# Antibody swaps against addiction module toxin RelE

Target, RelE from Pseudomonadota: MKVFWTRDAQQDRLDIWEYLASENPGAAAHMDILFSTTAARLRSFPMMGKPGRIPGTRELIPHESYRLVYQIEADVLWVLALVHTSRMWPPLGDDQRHQQ

Starting Fv, with heavy chain (HC) and light chain (LC) each numbered sequentially: VH: QVQLVESGGGVVRPGRSLRLSCAASGFTISNYKMNWVRQAPGKGLEWVAYINARLSTAYYRDSVKGRFTISRDDSKNTLYLQMNSLRTEDTAVYYCARGIDSPTIELWSQGAMEVWGLGTTVTVSS VL: DIVMTQSPLSLSVTPGEPASISCRSSQSLLTEFGEIALDWYLQKPGHSPQLLIYLASKRASGVPDRFSGSGSGTEYTLKISRVEAEDVGVYYCMQSARIPLTFGQGTKLEIK

Folding the sequences together gives this model.
């Protein structure tokens, strides 16, 4: 199973890094390693997440603060987003995201 | 036929708010990345924000982060830009733009803007 | 942010002659998917922008074959093999390899 990060997911990862690093660079580094380690495990265990709230996606929680959303197409796994677990997911209709 | 129509522009003083709307017809807005792009008078194009298709995750240029919110209402097939704490440098024509349709994996990586509206003018002045 | 630099900023062309517009990026536009995330737009006077070229070299639907795009790494070129009166306007390159998406300054094309 090949694992790729969409441009949007890469941006989520960078945004999380920048947010955490402003307070604690060590915590930012540990969190990013956790994301990369989880993606590596998905190569071997692509079904270890739960069916996602958006049809066709799957979800797992690599850390209590973040949800990893992914999709499997044939032999390719796409990490689609990293979303803070305190956010409403998926976002409501015209009640759009008001987060950072 | 595919169409985007912006509305909600106007003249406001600094610090005030406006909400732009972009009504889509001929396609389902939730199937595409949707963008706001602006153009100050006599200036070039500047990307403002986009919202991705399936996940509704939003991304912003730094100068509007925290002040602007991109959103959509799938039941109305309409994209929005809520603009708070407006500044004079936000004065521009605002375009709504639809991302290119790709049914493959690369849909999540494409940023090309295939369909554009006519624009709505926002003027922020004292 | 990736800075996009266009040259020339203004271009005056005799009808029927070729034109060439350059775009330079401050870093590579090659994505992890092996594609070059560079697009070209034309904004005709009084109109909204329209997509001409995407992924550096692919023509958008309905774009005449006299328009072609090329380049790699940090250097890109839009060519018009024979300029027509309807080609007047401002041409922009844009990158979508990194957020924020960024445009070049624009190149104004006029007819002599």
């Amino acid at each position: 199973m090949k694992v790729f990060w969409t441009r949007d997911a890469q941006q989520d990862r960078l945004d999380i890094w920048e947010y955490l690093a402003s307070e604690n660079p060590g915590a930012a580094a540990h969190m990013d390693i956790l994301f990369s380690t989880t993606a590596a495990r998905l190569r071997s265990f692509p079904m270890m997440g739960k069916p996602g709230r958006i049809p066709g996606t799957r979800e797992l929680i690599p850390h209590e603060s973040y949800r990893l959303v992914y999709q499997i197409e044939a032999d390719v796994l796409w990490v689609l987003a990293l979303v803070h677990t305190s956010r409403m997911w998926p976002p409501l209709g015209d009640d759009q995201r008001h987060q950072q | 036929q595919v169409q985007l129509v912006e509305s909600g522009g106007g003249v406001v003083r600094p610090g005030r708010s406006l909400r732009l709307s972009c009504a889509a017809s001929g396609f389902t807005i939730s199937n595409y990345k949707m963008n706001w792009v602006r153009q100050a008078p006599g200036k070039g194009l500047e990307w403002v924000a986009y919202i991705n298709a399936r996940l509704s995750t939003a991304y912003y240029r730094d100068s509007v982060k925290g002040r602007f919110t991109i959103s959509r209402d799938d039941s109305k097939n309409t994209l929005y830009l809520q603009m708070n704490s407006l500044r004079t440098e936000d004065t521009a024509v605002y375009y709504c733009a639809r991302g290119i349709d790709s049914p493959t994996i690369e849909l999540w990586s494409q940023g090309a803007m295939e369909v554009w509206g006519l624009g709505t003018t926002v003027t922020v002045s004292s | 942010d990736i800075v996009m630099t266009q040259s020339p900023l203004s271009l005056s062309v005799t009808p029927g002659e070729p034109a060439s517009i350059s775009c330079r990026s401050s870093q590579s536009l090659l994505t992890e998917f092996g594609e070059i995330a560079l697009d070209w737009y034309l904004q005709k006077p009084g109109h909204s922008p329209q997509l001409l070229i995407y992924l550096a070299s692919k023509r958008a639907s309905g774009v005449p074959d006299r328009f072609s795009g090329s380049g790699s790494g940090t250097e890109y070129t839009l060519k018009i093999s024979r300029v027509e009166a309807e080609d007047v306007g401002v041409y922009y390159c844009m990158q979508s390899a990194r957020i924020p998406l960024t445009f070049g300054q624009g190149t104004k094309l006029e007819i002599k």

All structures, and all verdicts on binding, come from computation rather than measurement.

## HC Tyr59 to Phe, HC Ile105 to Met

HC Tyr59 hydrogen-bonds to RelE's Asp8 and Asp12 and lies against its Gln11, while HC Ile105 grazes RelE's Glu73. What happens with phenylalanine in place of Tyr59 and methionine in place of Ile105?

Result: The pair is predicted to impair binding severely. No reliable pose emerges, so the missing tyrosine hydroxyl is only a suspect.

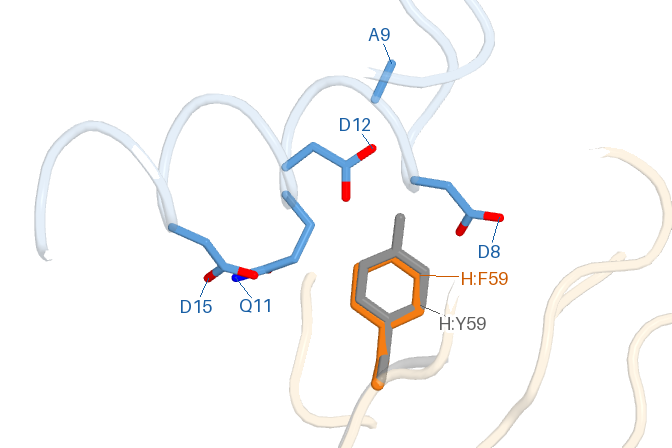
Phenylalanine (orange) in place of HC Tyr59 (gray), overlaid on the earlier pose, with RelE's Asp8, Gln11 and Asp12 in blue. The close-ups each come from a single predicted structure, whose polar contacts are dashed; some don't hold up in repeat predictions, and the text doesn't count them.

## HC Ser109 to Asp, LC Glu32 to Met

The backbone of HC Ser109 hydrogen-bonds to RelE's Arg7, and LC Glu32 bonds to RelE's Gln10. What about aspartate in place of Ser109 and methionine in place of Glu32?

Result: Predicted binding improves, and this design becomes the parent, the base for further swaps. In a shifted pose, Asp109 rests against RelE's Thr6 and Arg7, adding a bond to the latter's backbone, and Met32 meets RelE's Phe4. HC Thr57 reaches RelE's Trp89, while HC Lys33 loses its salt bridge to RelE's Asp8. Neither swap can be credited alone.

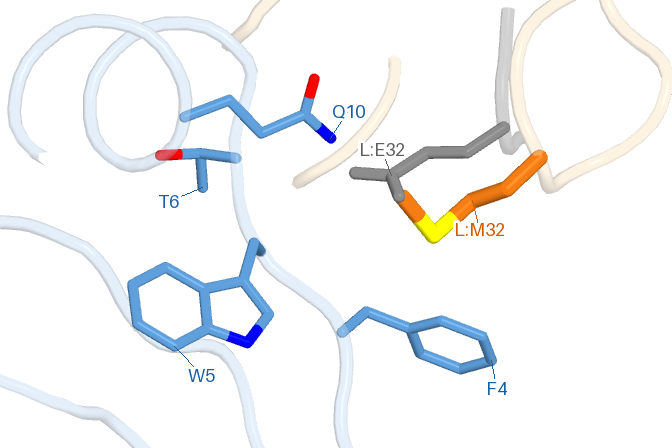
Methionine in place of LC Glu32, with RelE's Phe4 and Gln10.

## HC Leu55 to Tyr, HC Ile105 to Pro

HC Leu55 nestles among RelE's Ile54, Leu80 and Trp89, and HC Ile105 now contacts RelE's Gln71, Glu73 and Trp78. How do tyrosine in place of Leu55 and proline in place of Ile105 fare?

Result: They are expected to impair binding greatly. Tyrosine could crowd the hydrophobic patch and proline could distort the loop, but there is no dependable pose to check.

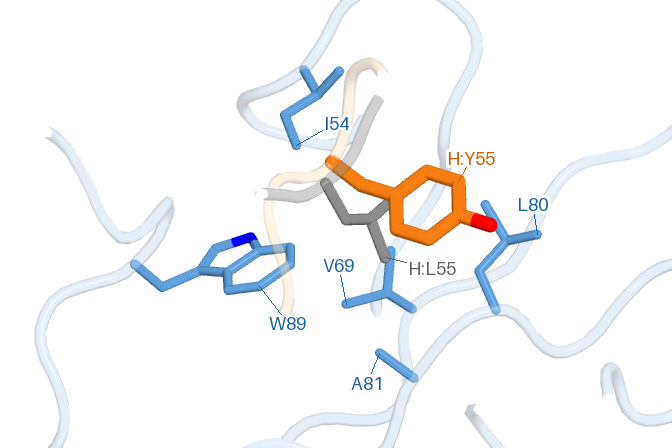
Tyrosine in place of HC Leu55, with RelE's Ile54, Leu80 and Trp89.

## HC Lys33 to Arg, HC Asp109 to Ile

HC Lys33 sits near RelE's similarly charged Arg7, to which HC Asp109 hydrogen-bonds. What follows from arginine in place of Lys33 and isoleucine in place of Asp109?

Result: Modelled binding is badly impaired. Without a trustworthy pose, contacts cannot explain why.

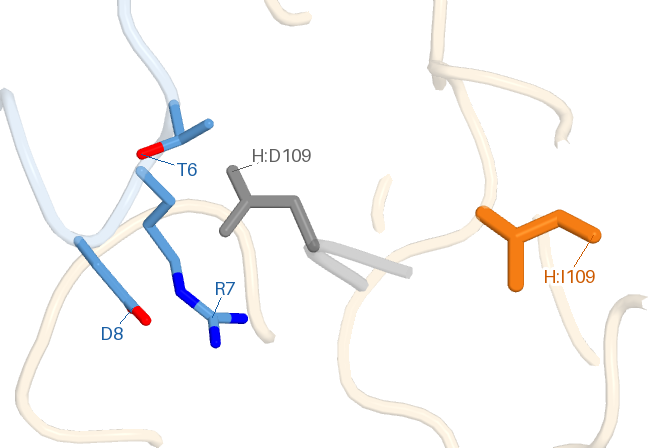
Isoleucine in place of HC Asp109, overlaid on the parent's pose, with RelE's Thr6, Arg7 and Asp8.

## HC Arg54 to Asp, LC Leu101 to His

HC Arg54 hydrogen-bonds to RelE's Gln71, and LC Leu101 brushes RelE's Arg7. What if aspartate stands in place of Arg54 and histidine in place of Leu101?

Result: This step is predicted to impair binding sharply and yields no convincing pose. The shorter, oppositely charged side chain at HC 54 may be responsible, though the swaps are not separated.

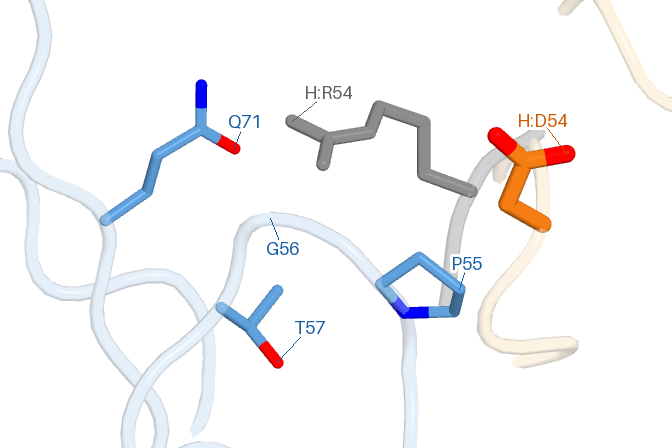
Aspartate in place of HC Arg54, overlaid on the parent's pose, with RelE's Pro55, Thr57 and Gln71.

## HC Ser56 to Leu, LC Met32 to Glu

HC Ser56 just reaches RelE's Pro91, and LC Met32 leans on RelE's Phe4. What comes of leucine in place of Ser56, with the original glutamate in place of Met32?

Result: Together they improve predicted binding, and both enter the parent. Leu56 settles against Pro91, a plausible nonpolar match. Glu32 keeps the Phe4 contact and hydrogen-bonds to the backbone of RelE's Trp5. Either or both could account for the gain.

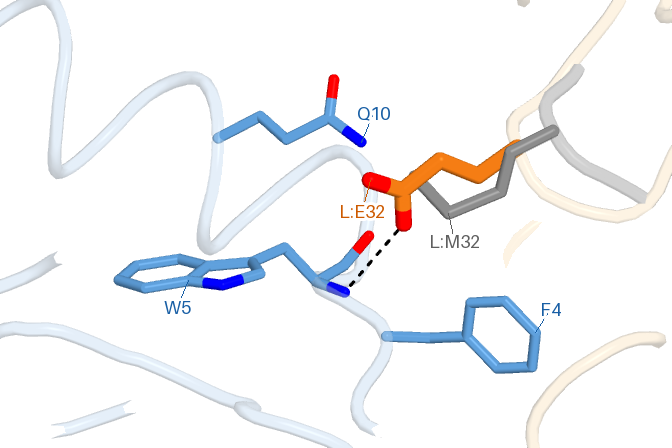
Glutamate in place of LC Met32, with RelE's Phe4, Trp5 and Gln10.

## LC Phe33 to Ala

LC Phe33, in CDR-L1, lies against RelE's aromatic Phe4 and Trp78. What does alanine in place of Phe33 do?

Result: It is predicted to improve binding and is carried forward. Ala33 keeps only the Trp78 contact. HC Glu106 leaves that tryptophan, and HC Asp109 loses its packing and one hydrogen bond with RelE's Arg7. These losses do not explain the gain, though the large ring may have been an awkward fit.

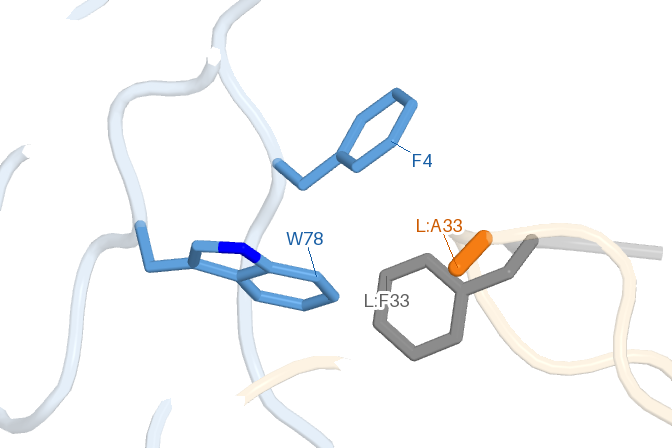
Alanine in place of LC Phe33, with RelE's Phe4 and Trp78.

## HC Asp109 to Leu

In CDR-H3, HC Asp109 now touches RelE's Thr6 and Trp78 and bonds to its Arg7 backbone. How does leucine in place of Asp109 compare?

Result: Computed binding is heavily impaired. Leu109 finds no lasting contact, the pose moves, and HC Ile105 parts from RelE's Gln71. The site probably prefers a small polar group that can bond to the target's backbone.

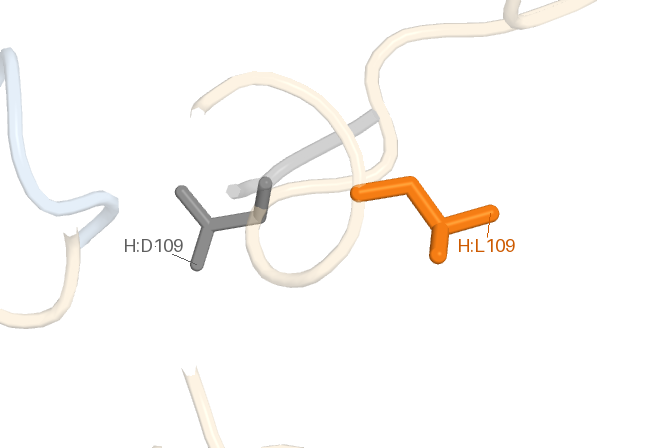
Leucine in place of HC Asp109, with the parent overlaid on the new pose.

## HC Lys33 to Arg, LC Leu101 to Tyr

HC Lys33 remains near RelE's positive Arg7, which LC Leu101 skims. What is the effect of arginine in place of Lys33 and tyrosine in place of Leu101?

Result: The pair impairs predicted binding, although Arg33 forms a salt bridge with RelE's Asp8 and hydrogen bonds return elsewhere. Tyr101 has no stable target partner, and LC Ile99 loses touch with Arg7, so disturbed packing may outweigh the polar gains.

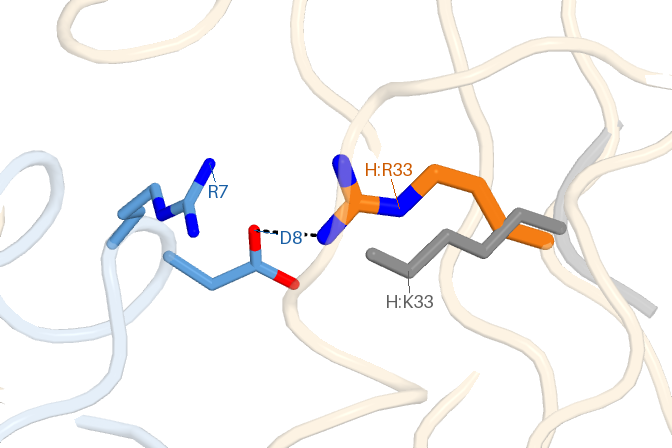
Arginine in place of HC Lys33, with RelE's Arg7 and Asp8.

## HC Arg54 to Ile

HC Arg54, in CDR-H2, lies along RelE's Ile54 and bonds to its Gln71. What happens with isoleucine in place of Arg54?

Result: This swap alone is predicted to impair binding severely. The hydrogen bond disappears, leaving only a glancing contact with RelE's Ile54. Arginine's reach and polar tip both seem useful.

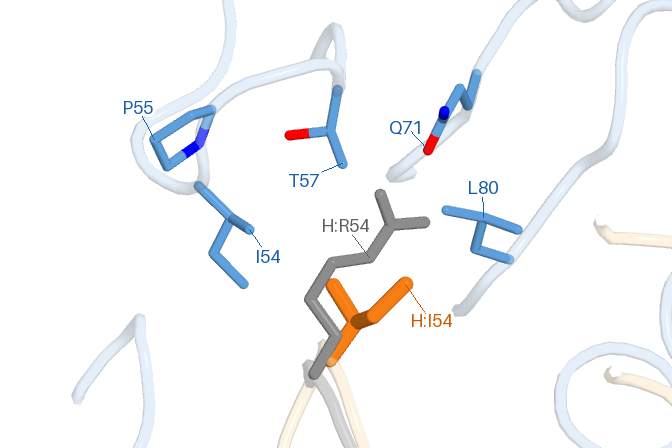
Isoleucine in place of HC Arg54, with RelE's Ile54 and Gln71.

## HC Tyr50 to Met, HC Asp109 to Asn

HC Tyr50 presses on and hydrogen-bonds to RelE's Asp8, while HC Asp109 engages RelE's Thr6, Arg7 and Trp78. What about methionine in place of Tyr50 and asparagine in place of Asp109?

Result: Binding is greatly impaired in the model. Met50 only skims Arg7 and Asp8. Asn109 keeps the Arg7 bond and Trp78 contact but loses Thr6, and HC Ile105 gives up a bond to RelE's Glu73 and contact with its Leu80. Losing tyrosine's hydroxyl is a plausible cause, but asparagine may contribute.

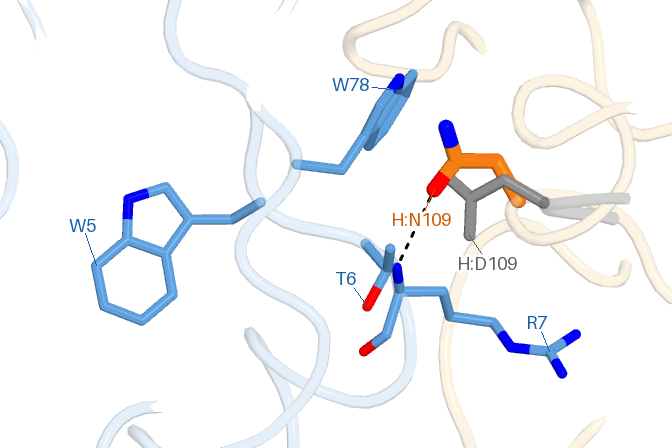
Asparagine in place of HC Asp109, with RelE's Thr6, Arg7 and Trp78.

## HC Ile105 to Pro, LC Ala97 to Leu

HC Ile105 fits against RelE's Gln71, Glu73, Trp78 and Leu80, its backbone bonding to Glu73, and LC Ala97 grazes RelE's Arg7. How do proline in place of Ile105 and leucine in place of Ala97 fare?

Result: They are expected to impair binding, despite new contacts elsewhere. Leu97 still only grazes Arg7, and LC Ala33 leaves Trp78. Pro105 touches just Glu73 and Trp78 and has no backbone NH to donate, which likely contributes.

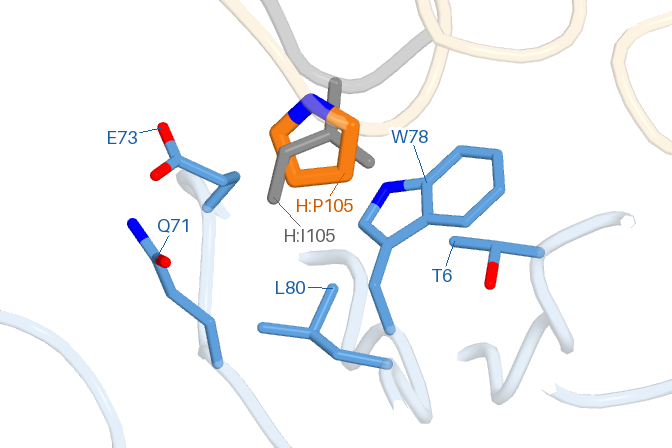
Proline in place of HC Ile105, with RelE's Gln71, Glu73, Trp78 and Leu80.

## HC Asn52 to Arg

HC Asn52, in CDR-H2, hydrogen-bonds to RelE's Asp8. What does arginine in place of Asn52 bring?

Result: Predicted binding is impaired, even though Arg52 forms a salt bridge with Asp8 and bonds to the backbone of RelE's Leu80. The contacts leave this unexplained, but confining a long, charged side chain may be costly.

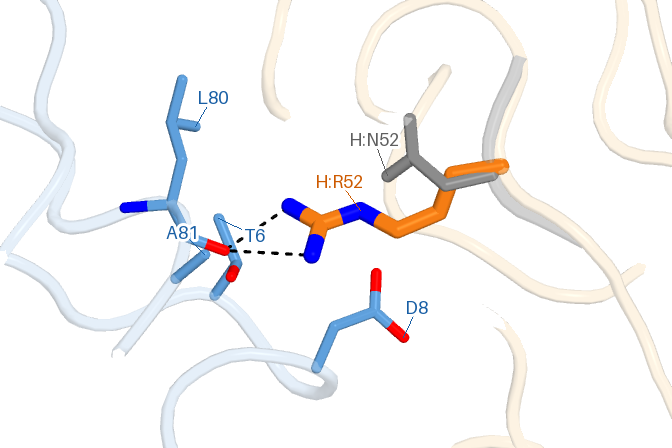
Arginine in place of HC Asn52, with RelE's Asp8 and Leu80.

## HC Thr57 to Leu, HC Ile105 to Asn

HC Thr57 rests on RelE's Trp89, and HC Ile105 covers the patch around RelE's Trp78. What follows from leucine in place of Thr57 and asparagine in place of Ile105?

Result: The step impairs computed binding. Leu57 holds the Trp89 contact, but Asn105 has no consistent target partner. The lost isoleucine packing probably matters more than the contacts HC Trp108 gains with RelE's Thr6 and Leu80.

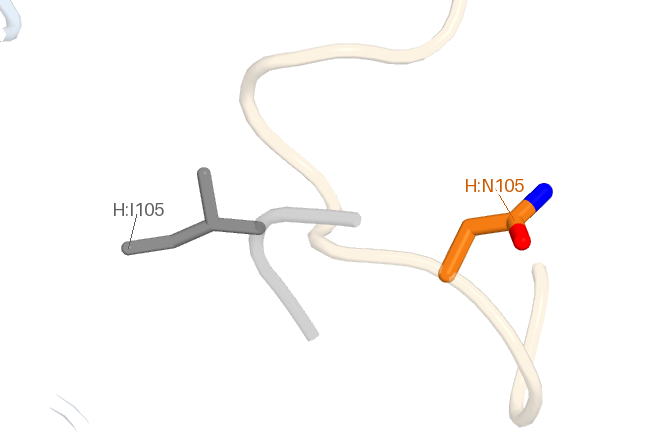
Asparagine in place of HC Ile105, with the parent overlaid on the new pose.

## HC Thr104 to Lys

HC Thr104, in CDR-H3, sits against RelE's Glu73. How does lysine in place of Thr104 compare?

Result: It is predicted to leave binding about the same, and the parent stays. Despite its opposite charge, Lys104 does not hold on to Glu73, and HC Ile105 loses its bond there. Renewed packing of HC Asp109 against RelE's Arg7 may compensate.

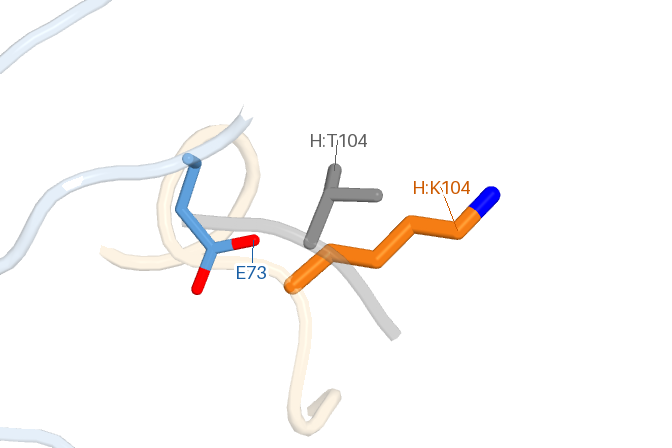
Lysine in place of HC Thr104, with RelE's Glu73.

## Which design ranks highest?

The best design carries leucine in place of HC Ser56, aspartate in place of HC Ser109 and alanine in place of LC Phe33. Its interface is confidently modelled, and its predicted binding is far better than the starting design's.

Sequence: VH: QVQLVESGGGVVRPGRSLRLSCAASGFTISNYKMNWVRQAPGKGLEWVAYINARLLTAYYRDSVKGRFTISRDDSKNTLYLQMNSLRTEDTAVYYCARGIDSPTIELWDQGAMEVWGLGTTVTVSS VL: DIVMTQSPLSLSVTPGEPASISCRSSQSLLTEAGEIALDWYLQKPGHSPQLLIYLASKRASGVPDRFSGSGSGTEYTLKISRVEAEDVGVYYCMQSARIPLTFGQGTKLEIK

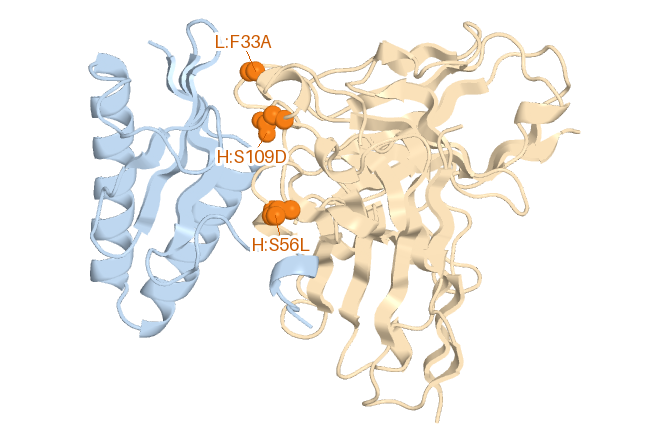
The whole complex, with RelE pale blue, the antibody pale orange and side chains that differ from the start as orange spheres.

## What does RelE want from a binder?

The predictions favor neutral hydrogen-bonding side chains around RelE's Asp8 and Asp12, namely HC Tyr50, Asn52 and Tyr59. They also favor a long arginine at HC 54 to reach RelE's Gln71, and a small polar residue such as aspartate at HC 109 beside RelE's Arg7 backbone.

Aliphatic side chains supply much of the modelled packing: HC Leu55 on RelE's Ile54, Leu80 and Trp89, HC Leu56 on its Pro91, and HC Ile105 on its Trp78 and Leu80. Alanine is preferred to phenylalanine at LC 33. Framework salt bridges from HC Arg19 and Lys65 to RelE's Asp94 and Asp15 also appear, but are untested.

The predictions disfavor greasy replacements at HC 54 and 109 and arginine at HC 52. On the weaker evidence of paired swaps, they also disfavor arginine at HC 33 and replacing HC Tyr50, Leu55, Tyr59 or Ile105. An added salt bridge to RelE's Asp8 is no guarantee of better predicted binding.